Mutating a helical minibinder against a Cytophagales leucine-rich repeat protein

A tryptophan sits in a loop beside a row of β-strands on the target, a leucine-rich repeat domain-containing protein from Cytophagales. A 65-residue minibinder is modelled against this surface. All structures and binding changes described here come from computation, not from laboratory measurement.

Target sequence: MNEAANDEKILQLLKTDDHKNIELAFQLCIGLKGKYGEVLTKVLRKHVLPCLRYGLETEYIENLEELNLTHENLKIFPSEILRLKKLRGLRMWHNQLKEIPPEISQLTNLEALSLQYNQLTTLPKEISQLTKLRDVYLYGNKFSKEEKSRILQLLPQNCDVRFKKMYNDT

Starting binder: MSAEQQKNLKDILNDLEFDLGMRGYSPEEIKKILKEVIALFREFMAKGGTVEEFKEFLRERYLKR

Co-folded model of the target and the binder:
């Protein structure tokens, strides 16, 4: 069986945005036991959540310092990313998250957290344990005035907590 | 600007704001840059440029380290 032909079939599955095709692609990659080419390797690494779920490219993925999960239609915080202990920046804006779990405190190296345009009504008190956090983007959510005040008291004074856009784009 | 262009600009501004923050720009610097970028985007699109070309322009001008 031609290795290049196997890689190409898997690459086509990954291009489809279909969850079942992506799952099949990852299962096929598991069957290859890491014997796939550089092009497929780079494409797999763009699918961070499946890599974590299926155990592919884990050394690369777990060393990520930045992760972008913007526009991923997330309704629930993906607990898989809590393994990414080296993250300094996490983008999750424009999803459907209703809460952030207390376990967010496990990402001890976070410096910036982008959560704007979700459905959040609160943040866990454990966010205060993220002592390296300097930028938190929260506009376009559903926080009450009382919750905004609580969040501002939880985070250090040198952390820029953004409940409003910095710009007028009209 | 079309609705699609406005959506693209929103995404560009959110991503750029985050990227500048990670690079140590102050809030005052970021605000000034975002205001400039809005004006540049409108001019770039009016001249027939593409969103992808504009993103590369921004990377070269503001995010090169």
């Amino acid at each position: 069986m031609n290795e290049a032909a196997n890689d190409e079939k898997i690459l086509q599955l990954l291009k489809t945005d279909d969850h079942k095709n992506i799952e099949l692609a990852f299962q096929l990659c598991i069957g290859l036991k890491g014997k796939y080419g550089e092009v497929l390797t780079k494409v797999l690494r763009k699918h961070v959540l499946p890599c974590l779920r299926y155990g592919l490219e884990t050394e690369y993925i777990e060393n990520l310092e930045e992760l972008n999960l913007t526009h991923e239609n997330l309704k629930i915080f993906p607990s898989e990313i809590l393994r990414l202990k080296k993250l300094r920046g996490l983008r999750m804006w424009h999803n459907q998250l209703k809460e952030i779990p207390p376990e967010i405190s496990q990402l001890t190296n976070l410096e910036a957290l982008s959560l704007q345009y979700n459905q959040l009504t609160t943040l866990p008190k454990e966010i205060s344990q993220l002592t390296k956090l300097r930028d938190v983007y929260l506009y376009g959510n559903k926080f009450s005035k009382e919750e905004k005040s609580r969040i501002l008291q939880l985070l250090p004074q040198n952390c820029d907590v953004r409940f409003k856009k910095m710009y007028n784009d009209t | 600007m079309s609705a699609e262009q406005q959506k693209n600009l929103k995404d560009i501004l959110n991503d750029l704001e985050f990227d500048l923050g990670m690079r140590g720009y102050s809030p005052e610097e970021i605000k000034k840059i975002l205001k400039e970028v809005i004006a540049l985007f409108r001019e770039f699109m009016a001249k027939g440029g593409t969103v992808e070309e504009f993103k590369e322009f921004l990377r070269e001008r503001y995010l090169k380290r």

The tryptophan is the target's Trp93, close to Arg91 on a strand. The binder's first helix lies across the strands, and its second meets the target's tail around Met166 and Tyr167. Mutations are always in the binder, and every residue numbered 66 or above belongs to the target. Each trial is built on, and compared with, the best design so far.

The first trial is D11M + F18N + P27R. On the first helix, Asp11 hydrogen-bonds to the target's His71 and touches Trp93, while Phe18 covers a strand patch of Gly89, Leu90, Arg91, Ala112, Ser114 and Tyr137. Pro27, on the second helix, grazes Asp160 and Met166. The combination is strongly disfavored by the calculation, which yields no reliable complex. Losing the broad phenyl contact is a plausible cause, though the mutations cannot be separated.

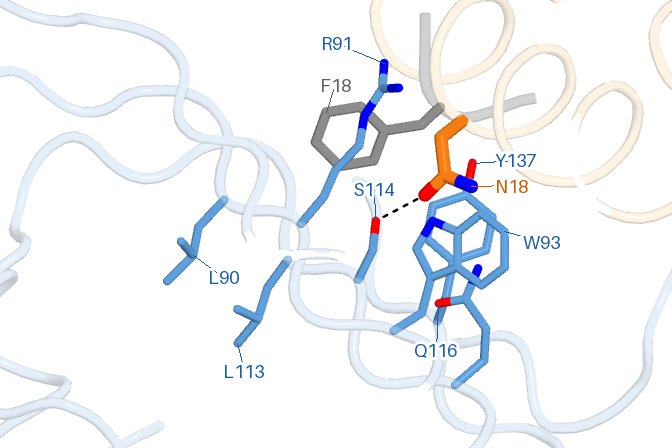
F18N near the target's Arg91, Ser114 and Tyr137, with the old side chain gray, the new one orange and target residues blue. Only one of the repeated predictions is pictured each time, with dashes for its possible hydrogen bonds; the text goes by what most predictions agree on, which may be fewer bonds.

In K10L + M22S, both on the first helix, Lys10 rests against the target's Tyr117, and Met22 against Glu66, Arg88, Gly89 and Ala112. The pair is predicted to impair binding severely, leaving the binder's placement uncertain. Serine is probably too short to cover the methionine's patch, but the leucine may also contribute.

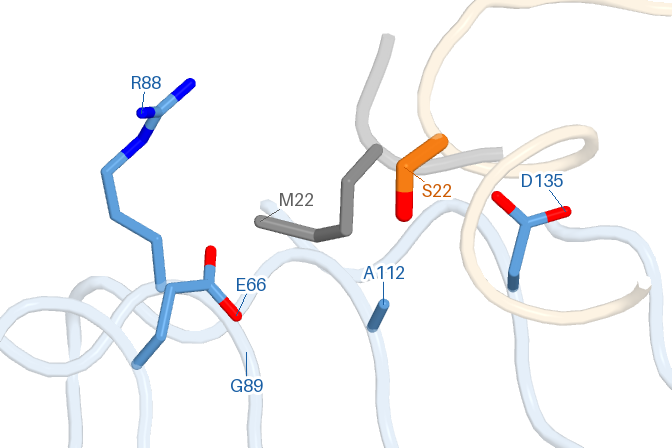
M22S beside the target's Glu66, Arg88, Gly89 and Ala112.

F18A + M22I + R42Q changes both hydrophobic residues over the strands, along with the second helix's Arg42, which hydrogen-bonds to the backbone of the target's Thr170. It is expected to hurt greatly, and no dependable binding mode emerges. Alanine would leave most of the phenylalanine's space empty, a likely part of the cost.

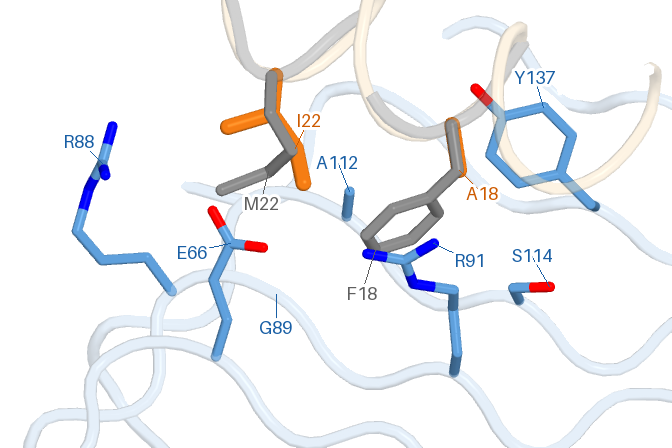
F18A and M22I, overlaid on the earlier design's pose, near the target's Gly89, Arg91 and Ala112.

L34R replaces a second-helix leucine that leans on the target's Tyr167. This is predicted to destabilize the complex. Arginine keeps that contact and forms a salt bridge with Asp169, and the binder's Lys31 also reaches Tyr167. However, Leu13 loses Tyr167, and Glu17 loses Met166 and its hydrogen bond to Tyr139. The new charge pair apparently fails to repay the disturbed packing.

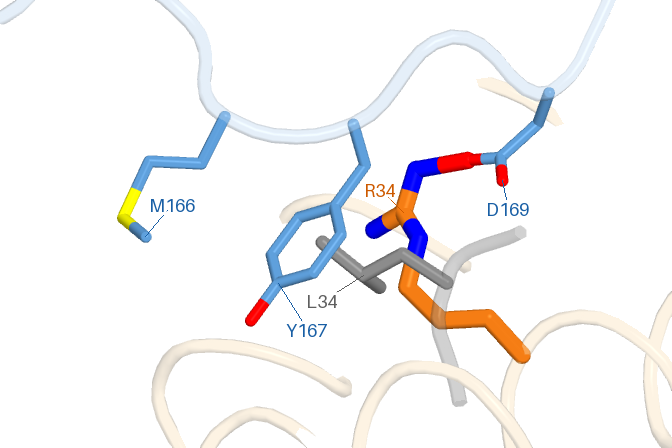
L34R with the target's Met166, Tyr167 and Asp169.

Next comes D11E + N14W + D19E. Asp11 meets the target's His71 and Trp93. Asn14 touches Trp93 and hydrogen-bonds to Gln116, Tyr139 and Tyr167, while Asp19 pairs with Arg91 near the like-charged Glu66. The calculation strongly disfavors the set and cannot settle on an arrangement. A tryptophan may be too bulky among the target's aromatic rings, although all three side chains grow.

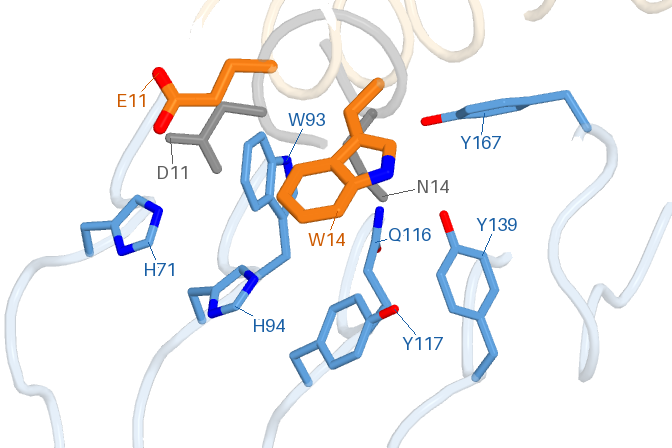
N14W and D11E around the target's His71, Trp93, Gln116 and Tyr139.

K10D reverses the charge of the lysine lying against the target's Tyr117. It is predicted to improve binding and is carried forward. The contacts do not explain the gain, since the aspartate gives up Tyr117 and sits near the negative Asp169.

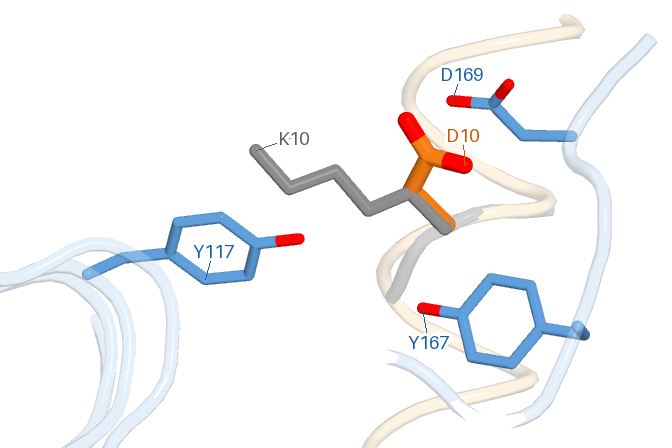
K10D near the target's Tyr117, Tyr167 and Asp169.

In N14S + D19E + K31V, Asn14 starts against the target's Trp93, hydrogen-bonded to Gln116 and Tyr139. Asp19 pairs with Arg91, and the second helix's Lys31 touches Met166. The trial is expected to reduce affinity. Glutamate and valine keep their predecessors' contacts, while serine retains only Trp93, and Arg42 loses Thr170. Serine may give up the hydrogen bonds without offering nonpolar surface in return, though its effect is not isolated.

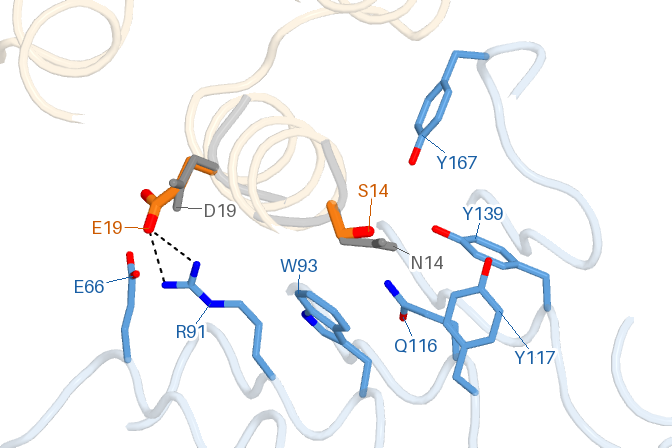
N14S and D19E with the target's Glu66, Arg91, Trp93, Gln116 and Tyr139.

D15I alters the first-helix aspartate that forms a salt bridge with the target's Arg91. This single mutation is predicted to destabilize the complex severely, with no trustworthy model of the bound state. Isoleucine cannot balance the arginine's charge, which suggests that this pairing anchors the helix.

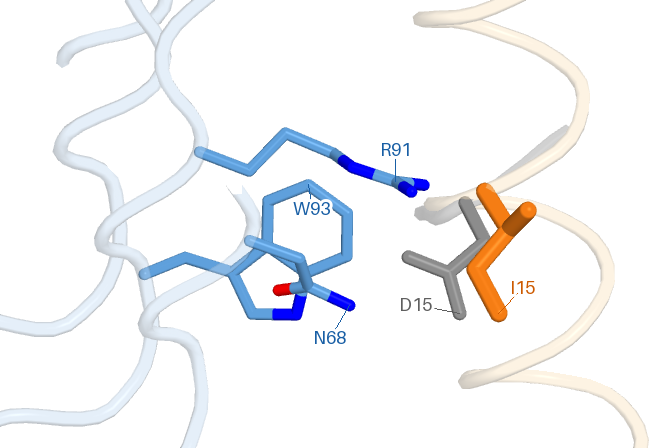
D15I beside the target's Asn68, Arg91 and Trp93.

L13R + I30F changes a residue on each helix: Leu13 touches the target's Tyr167, and Ile30 touches Met166. The pair is disfavored by the calculation. Arginine keeps Tyr167 and bridges to Asp169 but approaches the positive Lys165, and the phenylalanine contacts Tyr167 instead of Met166. The binder's Glu17, Ile38 and Arg42 all lose contacts with the tail, so the larger side chains may unseat it.

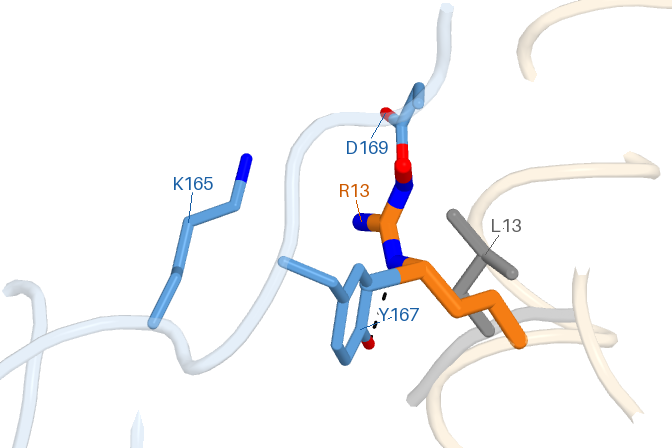
L13R among the target's Lys165, Tyr167 and Asp169.

P27Y puts an aromatic ring in place of the proline that brushes the target's Asp160 and Met166. Predicted binding is essentially unchanged, and the mutation is not kept. Tyrosine lies against Arg162 and Met166, while Arg42 loses its bond to Thr170. The position seems to have room for bulk without rewarding it.

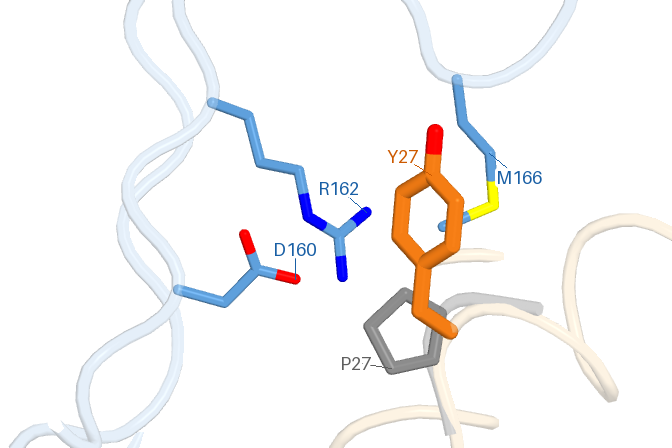
P27Y near the target's Asp160, Arg162 and Met166.

L13N + D19E changes the leucine against the target's Tyr167 and the aspartate between Arg91 and Glu66. Together they are expected to hurt. Asparagine still touches Tyr167, and glutamate keeps the salt bridge while clearing Glu66, but Met22 loses Ala112 and Arg42 loses Thr170. A polar amide may suit the tyrosine less well than leucine does, or the longer acid may shift the helix.

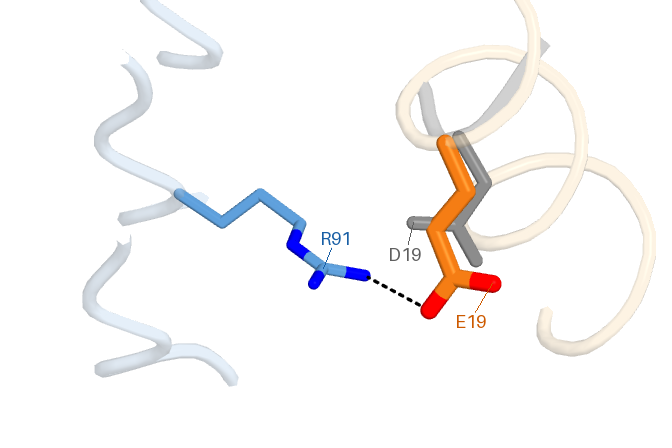
D19E with the target's Arg91.

D11S + D19R + K31F replaces Asp11 at the target's His71 and Trp93, Asp19 at Arg91, and Lys31 at Met166. A large loss of affinity is predicted, and the binder finds no well-defined position. Turning a partner of Arg91 into another arginine could introduce repulsion, though the other mutations may share the blame.

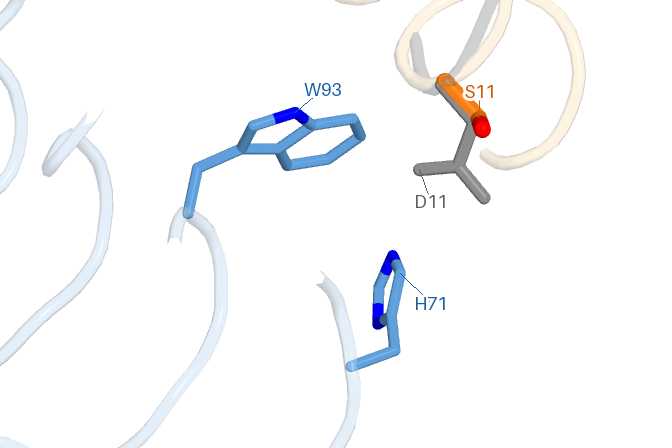
D11S, overlaid on the earlier design's pose, beside the target's His71 and Trp93.

N14V + P27K exchanges the asparagine that touches the target's Trp93 and bonds to Gln116 and Tyr139, plus the proline at the edge of Asp160 and Met166. The pair is predicted to stabilize the complex and joins K10D in the best design so far. Valine keeps only Trp93, while lysine forms salt bridges with Asp135 and Asp160 and touches Met166. The binder's Asp15 gains a hydrogen bond to Trp93, Leu34 reaches Met166, and Asp10 leaves Asp169, though Arg42 loses Thr170. Charge pairing and a nonpolar neighbor for the tryptophan are both plausible reasons, and this trial cannot rank them.

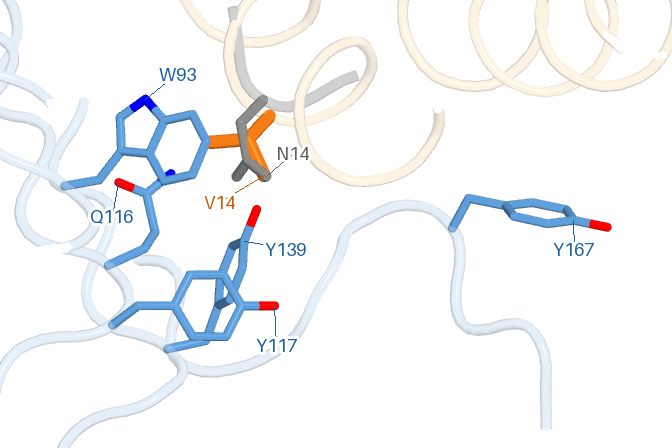
N14V among the target's Trp93, Gln116, Tyr117 and Tyr139.

D15E + F18D lengthens the acid that meets the target's Arg91 and Trp93 and replaces the ring covering the strand patch. It is predicted to impair binding sharply, and no credible complex results. Burying a carboxylate against Gly89 and Ala112 would probably be costly, and the glutamate may add to the problem.

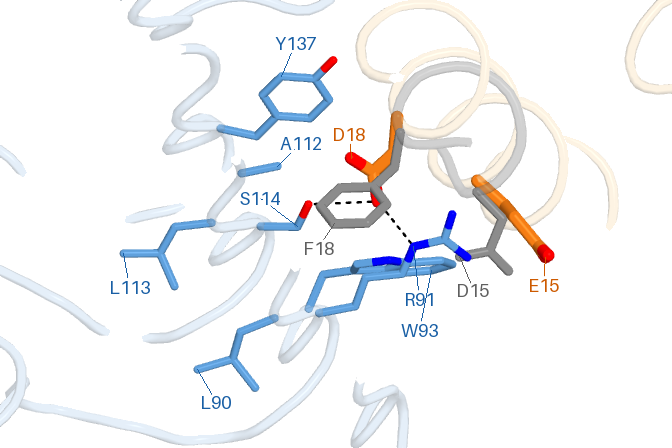
F18D and D15E near the target's Arg91, Trp93, Ala112 and Tyr137.

In F18Y + M22I + R42I, Phe18 begins on the strand patch, Met22 against the target's Glu66, Arg88 and Gly89, and Arg42 only just within reach of Asp169. The calculation disfavors the combination. Tyrosine hydrogen-bonds to Glu66 and the Leu90 backbone but leaves Gly89. Ile22 merely skims the surface, and Ile42 makes no lasting contact. Glu17 trades Met166 for a bond to Tyr139, and Lys27 loses Asp135. The added hydrogen bonds seem not to compensate for poorer nonpolar coverage.

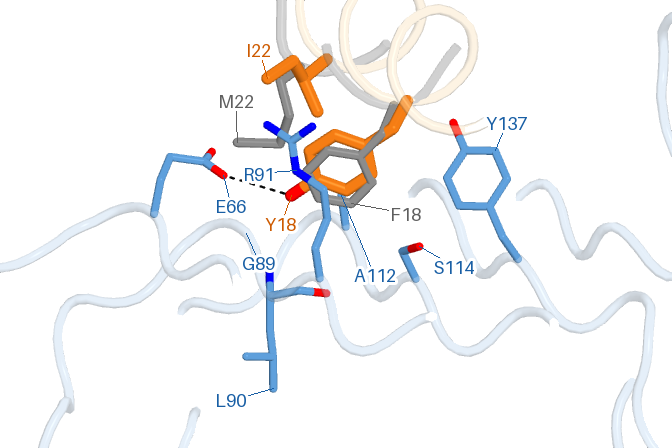
F18Y and M22I with the target's Glu66, Gly89, Leu90 and Ala112.

D15E + F18H again changes the aspartate at the target's Arg91 and Trp93 and the phenylalanine on the strands. It is expected to reduce affinity greatly. Glutamate keeps both partners and adds a hydrogen bond to Asn68. Histidine bonds to Ser114 but no longer reaches Leu90 or Tyr137, and Lys27 loses Asp135. The smaller, more polar ring probably fills the patch poorly, although the longer acid could also displace the helix.

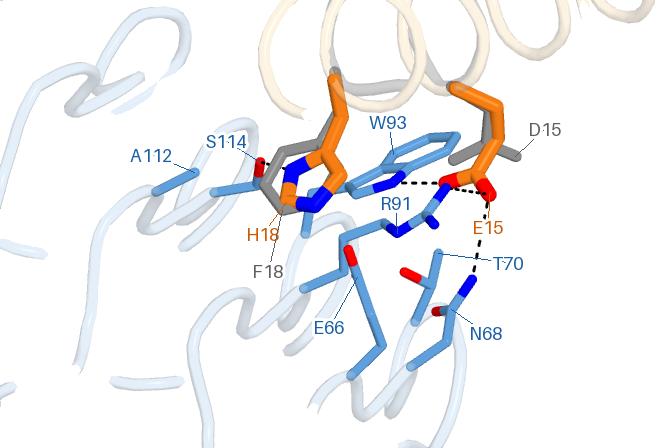
F18H and D15E near the target's Asn68, Arg91, Trp93 and Ser114.

Q6R + V14I + L20M lies wholly on the first helix. Val14 touches the target's Trp93, whereas Gln6 and Leu20 have no consistent target contact. The trial is expected to enhance affinity, and all three mutations are kept. Isoleucine spans Trp93 and Tyr117, and arginine hydrogen-bonds to the Thr170 backbone. Met20 stays clear of the target, and Lys27 loses Met166. Fuller packing against the rings and the bond to the tail may each help.

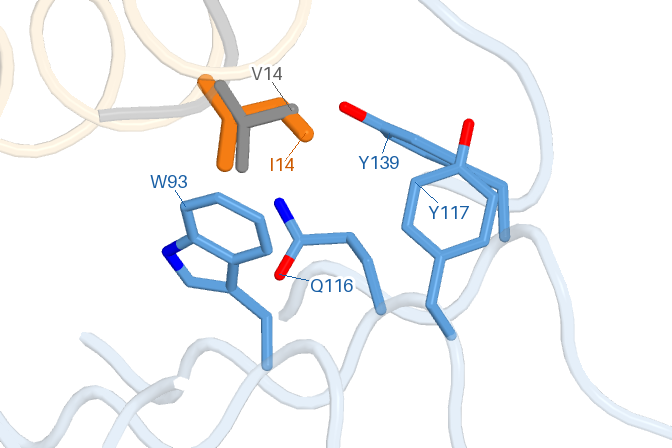
V14I with the target's Trp93, Gln116, Tyr117 and Tyr139.

D10P replaces the aspartate, which now forms a salt bridge with the target's Lys165. It is predicted to impair binding and is dropped. Proline touches Asp169, and Arg42 regains Thr170, but the salt bridge is gone. Proline also lacks the backbone amide hydrogen that a helix needs, so it may distort this one.

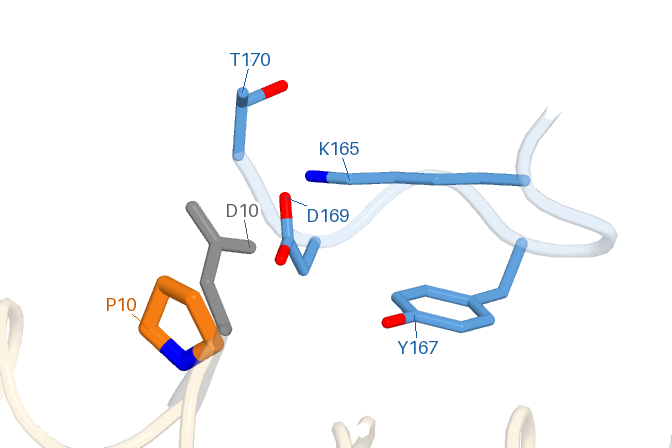
D10P near the target's Lys165, Tyr167, Asp169 and Thr170.

The best design overall carries Q6R + K10D + N14I + L20M + P27K. It is predicted to bind far better than the starting design, with a confidently modelled interface.

Final binder: MSAEQRKNLDDILIDLEFDMGMRGYSKEEIKKILKEVIALFREFMAKGGTVEEFKEFLRERYLKR

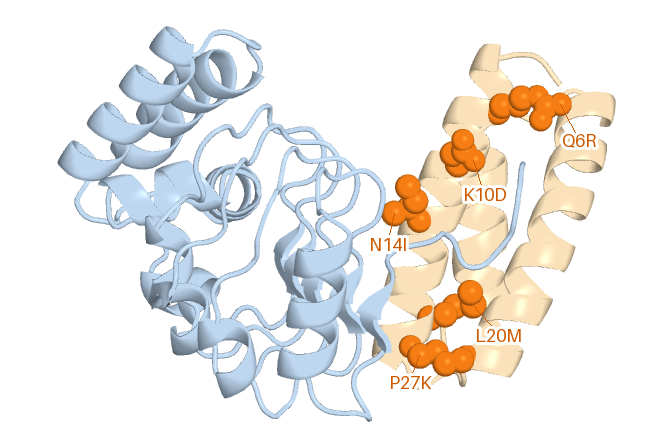
The final complex, with the target pale blue, the binder pale orange and side chains that differ from the start as orange spheres.

For this target, the predictions favor a first helix that presents Asp15 and Asp19 to the target's Arg91, with Phe18 and Met22 covering the neighboring strands. The clearest evidence is for an acid at position 15, where a hydrophobic replacement alone is very costly in the calculation. Every variant lacking Phe18, Met22 or Asp19 is also disfavored, though always alongside other mutations. Position 14 appears to suit a medium-sized branched hydrophobe against Trp93 and Tyr117, and variants with serine or tryptophan there fare worse. Asp11 at Trp93 and Glu17 at Arg162 persist, although Glu17 is never varied.

Around the target's tail, the predictions favor keeping the binder's Leu13, Ile30, Leu34 and Ile38 against Met166 and Tyr167. At the edges they favor aspartate at position 10 near Lys165 and, on evidence from combined mutations, lysine at 27 for Asp135 and Asp160 and arginine at 6 for the Thr170 backbone. They argue against proline at position 10, against small or polar residues on the strand patch, and against trading nonpolar packing for a salt bridge to Asp169.